Researcher: An arginine on one strand of the target offers its backbone for hydrogen bonding to a nanobody's CDR3. The target is a YbaK/aminoacyl-tRNA synthetase-associated domain-containing protein from Alcaligenaceae.

Target sequence: MEVHDQLRALLDEQGVTYKLLRHAAEGRSEAVAAIRGTAVGQGAKALVCRVKISSNKRANVLAVFPADRQADLDAIAQACGGKKASLASRELARELTGCEIGAIPPFTFNPDLELLVDSTLGQRYEEIVFNAGRLDASILMRADDYLRLVAPRTAPFSSERAAETASEPQAAAARS

Starting nanobody: EVQLVESGGGLVQAGGSLRLSCVASGITVSSSILAWYRQPPGNERDWVATINGDRTEYADSVKGRFTVSRDNAKNTLYLQMNSLEPEDTATYYCWDLYNTIWGQGTLVTVSS

Backbone model:
Amino acid sequence: MEVHDQLRALLDEQGVTYKLLRHAAEGRSEAVAAIRGTAVGQGAKALVCRVKISSNKRANVLAVFPADRQADLDAIAQACGGKKASLASRELARELTGCEIGAIPPFTFNPDLELLVDSTLGQRYEEIVFNAGRLDASILMRADDYLRLVAPRTAPFSSERAAETASEPQAAAARS
Amino acid sequence: EVQLVESGGGLVQAGGSLRLSCVASGITVSSSILAWYRQPPGNERDWVATINGDRTEYADSVKGRFTVSRDNAKNTLYLQMNSLEPEDTATYYCWDLYNTIWGQGTLVTVSS
Repeated sequence: MEVHDQLRALLDEQGVTYKLLRHAAEGRSEAVAAIRGTAVGQGAKALVCRVKISSNKRANVLAVFPADRQADLDAIAQACGGKKASLASRELARELTGCEIGAIPPFTFNPDLELLVDSTLGQRYEEIVFNAGRLDASILMRADDYLRLVAPRTAPFSSERAAETASEPQAAAARS
Repeated sequence: EVQLVESGGGLVQAGGSLRLSCVASGITVSSSILAWYRQPPGNERDWVATINGDRTEYADSVKGRFTVSRDNAKNTLYLQMNSLEPEDTATYYCWDLYNTIWGQGTLVTVSS
């Protein structure tokens, strides 16, 4: 079963109200927000990270944070009790999530991939939006419902991006 | 039954202007997320603009030249196209992001 279908089945089973948006395929946070007509900060951005816990132990983490912020890898490592965090390779991210980069929803269906949600998610907007396992489909749902449903570990690991001029070239490159 | 009917296309010279209309039925434009797409001859559909409440967004290739708007009383979406270029030649479609039905579109041909 495709991740998109798995996610919709989960939301339907749990009686969660959500809206399915269909649009031009796009995985970059600013570009897809424009195509959806939503604020960039409503986006729930998901990064697959690999955290070194000890010399022979690693953890895989799906770090979820508002799409208009940037993730601090050191803060992610600390939140997981680890020493160092790095972005997973494109190949590992696909293996762990079953999704292409940019299509990864803020959900994990893999016991080897632990969810970590930034403490600021859901604080500015009543609804969050994210690509739902496909680059051409997004789900819009209440932030409160998302947090209740996934009941995640939370930590303050994101920060505001520097005022202006910034594109997402660093973040997009780092995710591959 | 949702229907979106595009009109206002035609032949225009480069530098000219056109206003496209999309009359909606079965939905309310004021509470919908609506977009314009275009399909150049022999190519895929490309996103042009989206309107959601007071928010409007545009593809880089049309910013400053195109304006999306709506008239809630007429349940109609508009695309004002100024400073048209031959590269704007395409069939233009309106789209409701909640409903995935394409209409027949309206052809815009920009001659050099």

Numbering is sequential along each chain, with no antibody scheme. Where does the nanobody sit?

Modeller: It covers the target from K19 to A24, a strand running into a loop, and from A34 to A39, a helix end and the loop after it. All structures and effects on binding here are computed, not measured.

Researcher: The first step is I33->L in the binder's CDR1, where isoleucine rests against target L21. What happens?

Modeller: The modelled interface deteriorates sharply, and no reliable pose emerges. Leucine is the same size, so its different branching may be responsible.

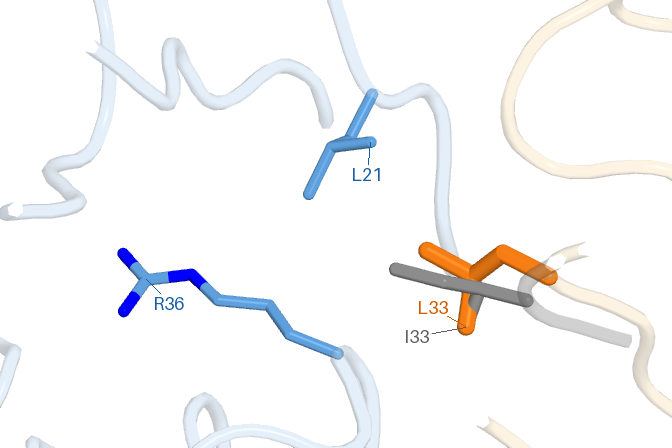
I33->L beside target L21 and R36, with the old side chain gray, the new one orange and target residues blue. In every panel, a dashed line is a polar contact in that particular model; the text counts only contacts that most of the models share.

Researcher: What about E57->V in CDR2? The glutamate touches target A34.

Modeller: Predicted affinity is lower, and the nanobody's placement becomes uncertain. Valine may be too short to reach the helix.

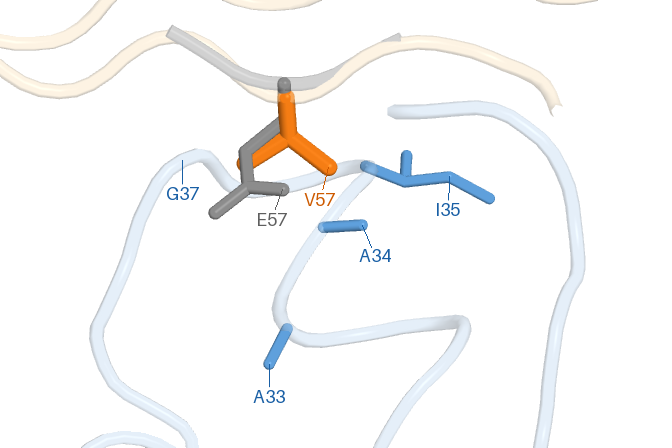
E57->V, laid onto the earlier pose, with target A33, A34, I35 and G37.

Researcher: Binder T50, also in CDR2, hydrogen-bonds to the backbone of target I35 and touches G37. How does T50->N fare?

Modeller: It is predicted to destabilize the complex greatly, leaving no trustworthy pose. Asparagine can hydrogen-bond too, but probably not from where threonine holds its hydroxyl.

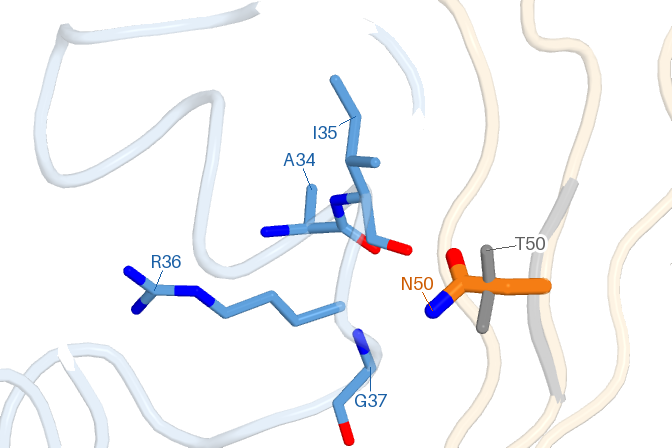
T50->N, overlaid on the earlier pose, with target A34 through G37.

Researcher: And I33->W, replacing that isoleucine against target L21?

Modeller: The modelled interface improves, making this the best design so far. Tryptophan keeps the L21 contact and reaches target R36, and in later models it lies against L140. Its broad ring likely covers surface that isoleucine cannot.

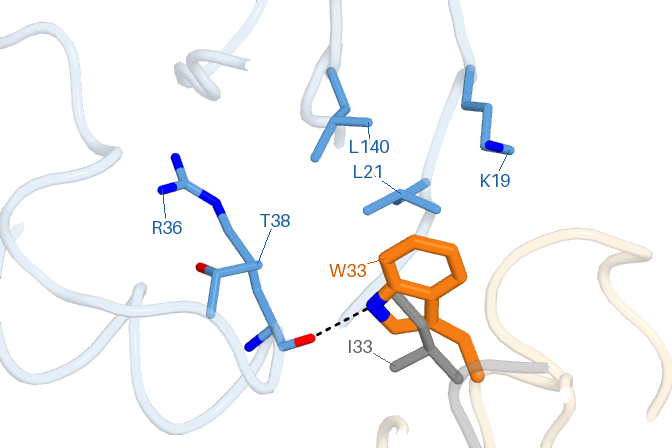
I33->W with target K19, L21, R36, T38 and L140.

Researcher: With W33 carried forward, what does W95->Y do? This CDR3 tryptophan leans on target R22 and hydrogen-bonds to its backbone.

Modeller: Predicted affinity is higher, so Y95 is kept. Tyrosine makes the same interactions, and the contacts alone don't explain the gain. Its hydroxyl might meet the backbone at a better angle.

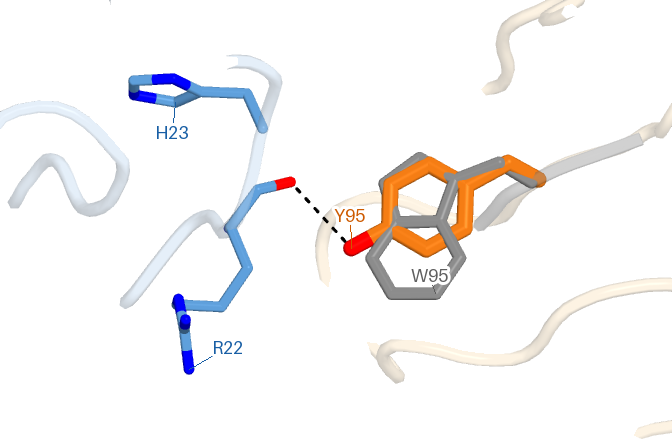
W95->Y with target R22 and H23.

Researcher: On the design with W33 and Y95, T50->I replaces the threonine that bonds to target I35 and touches G37. What follows?

Modeller: The change is predicted to destabilize the complex. Isoleucine contacts target R36 and G37, but the hydrogen bond disappears, as does binder W33's contact with target L140. Together with the asparagine result, this suggests a need for a compact, precisely placed hydroxyl.

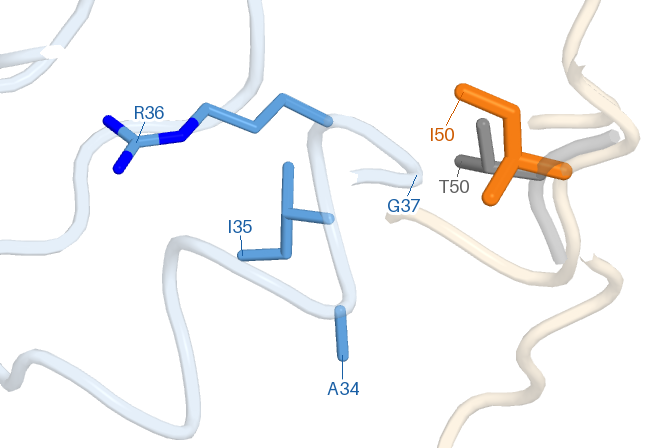
T50->I with target A34 through G37.

Researcher: R55 in CDR2 lies along the target loop at G37, T38 and A39. What comes of R55->K?

Modeller: Predicted affinity is much lower. Lysine still touches G37 and T38 but loses A39. Both side chains are positive, so arginine's reach and flat guanidinium group probably matter more than charge alone.

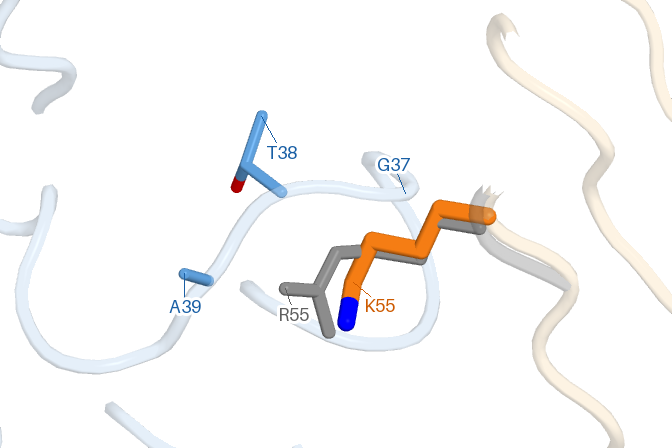
R55->K with target G37, T38 and A39.

Researcher: The next step is L97->G in CDR3. The leucine's backbone hydrogen-bonds to the backbone of target R22.

Modeller: The modelled interface deteriorates severely, with no dependable placement of the nanobody. Glycine could make that bond in principle, but its flexibility and lack of a side chain may leave the loop poorly positioned.

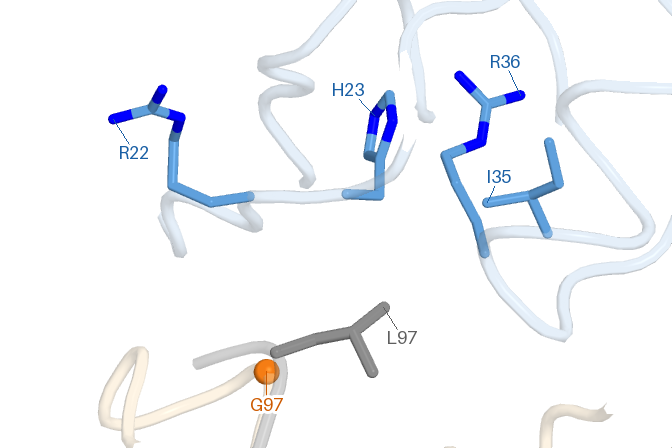
L97->G, laid onto the earlier pose, with target R22, H23, I35 and R36.

Researcher: Binder W33 now sits against target L21 and L140. What does W33->V give?

Modeller: A far lower predicted affinity. Valine only grazes target R36. Elsewhere, binder N52 gains a hydrogen bond to the R36 backbone, while binder T100 loses touch with target R22. Valine seems too small to span the hydrophobic patch.

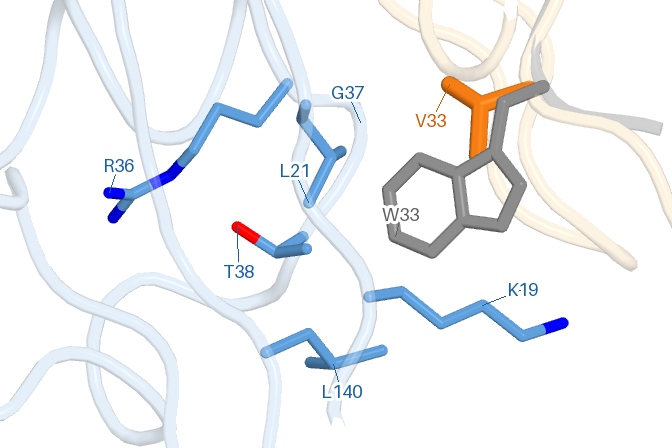
W33->V with target L21, R36, L140 and nearby residues.

Researcher: How about N52->H in CDR2? The asparagine contacts target G37 and hydrogen-bonds to its backbone.

Modeller: This is predicted to stabilize the complex, and H52 joins W33 and Y95 in the best design so far. Yet histidine loses the hydrogen bond and merely brushes G37, and binder T50 loses its G37 contact too. The contacts don't account for the improvement.

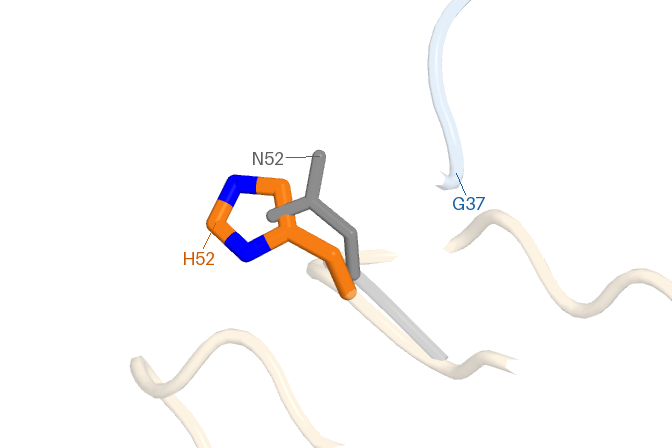
N52->H with target G37.

Researcher: With H52 in place, R55->K comes up again. The arginine still lies along target G37, T38 and A39.

Modeller: Predicted affinity is lower than for the best design so far. Lysine now touches only T38. In both backgrounds it covers less of the loop, which likely explains the preference for arginine.

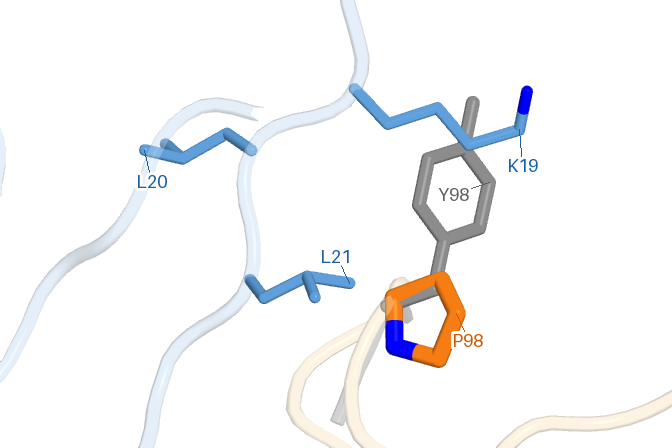
R55->K in the H52 design, with target G37, T38 and A39.

Researcher: What happens with Y95->N, where tyrosine rests on target R22 and bonds to its backbone?

Modeller: The modelled interface deteriorates greatly, and the pose is too uncertain to read. Asparagine is polar, but presumably lacks the reach and aromatic surface that tyrosine and tryptophan share.

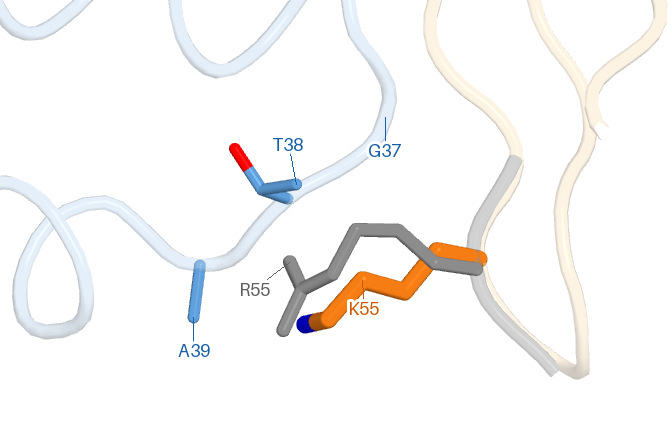
Y95->N appears in the following view, while this one shows R55->K with target G37, T38 and A39.

Researcher: Y98 in CDR3 lies against target K19 and L21. What is the effect of Y98->P?

Modeller: It is predicted to destabilize the complex strongly, and no credible pose remains. Proline restricts the backbone and has no amide hydrogen, so it may distort the loop beside binder L97 while covering less of the strand.

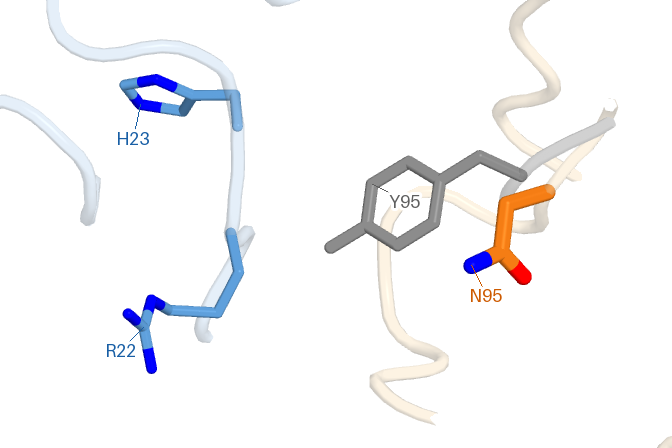
Y95->N, laid onto the earlier pose, with target R22 and H23.

Researcher: Then L97->Q. The leucine pairs backbone to backbone with target R22 and touches R36.

Modeller: Predicted affinity is about the same, so leucine stays. Glutamine preserves the R22 pairing and adds hydrogen bonds to the backbones of target I35 and R36. These may only offset lost packing and the cost of burying an amide.

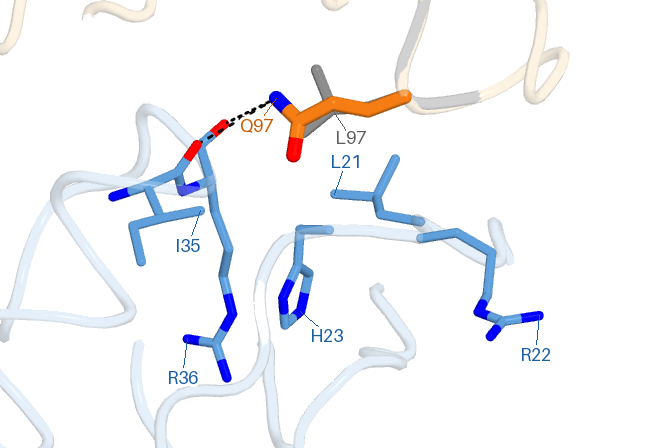
L97->Q with target L21, R22, H23, I35 and R36.

Researcher: And Y98->L, replacing the tyrosine against target K19 and L21?

Modeller: The modelled interface is essentially unchanged, and tyrosine stays. Leucine touches the same residues, which suggests that nonpolar bulk is enough here, provided the backbone is undisturbed.

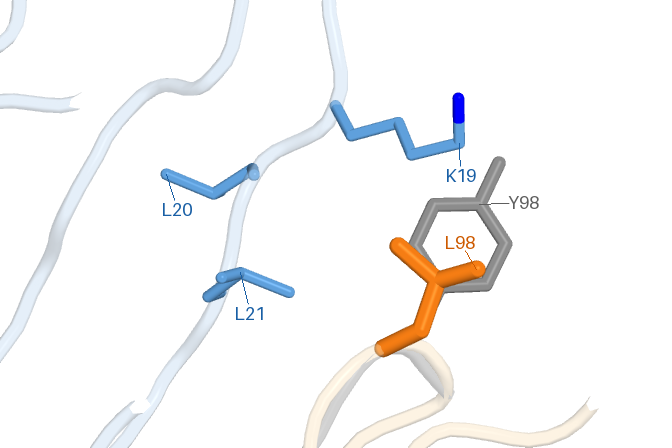
Y98->L with target K19, L20 and L21.

Researcher: Which design is best overall?

Modeller: The one carrying I33->W, N52->H and W95->Y. Its interface is confidently modelled, and its predicted affinity is far higher than at the start.

Final sequence: EVQLVESGGGLVQAGGSLRLSCVASGITVSSSWLAWYRQPPGNERDWVATIHGDRTEYADSVKGRFTVSRDNAKNTLYLQMNSLEPEDTATYYCYDLYNTIWGQGTLVTVSS

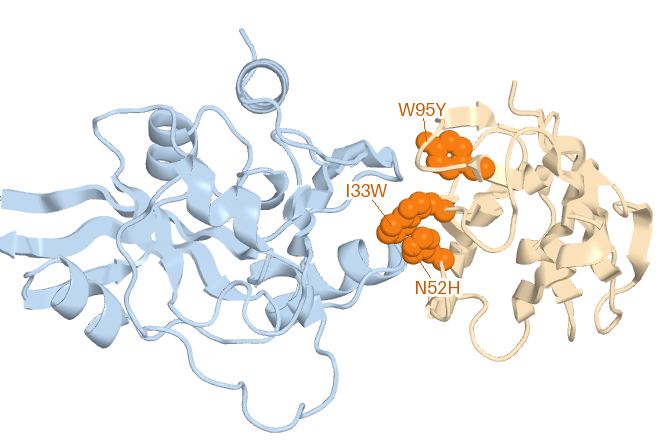
The final complex, with the target pale blue, the binder pale orange and side chains that differ from the start as orange spheres.

Researcher: So what does this target want from a binder?

Modeller: The predictions favor hydrogen bonds to its exposed backbone, supported by broad side chains. Along the target strand, that means tyrosine at binder position 95, backbone pairing with R22 from leucine or glutamine at 97, and tyrosine or leucine at 98. Tryptophan at binder 33 covers target L21 and L140.

At the helix and following loop, they favor threonine at binder 50, arginine at 55, glutamate over valine at 57 and, for unclear reasons, histidine at 52. Framework Y37 meets target A24 and framework W47 meets A34 and I35, though neither is varied.

They argue against smaller aliphatic residues at binder 33, asparagine or isoleucine at 50, lysine at 55, a short polar residue at 95, glycine at 97 and proline at 98.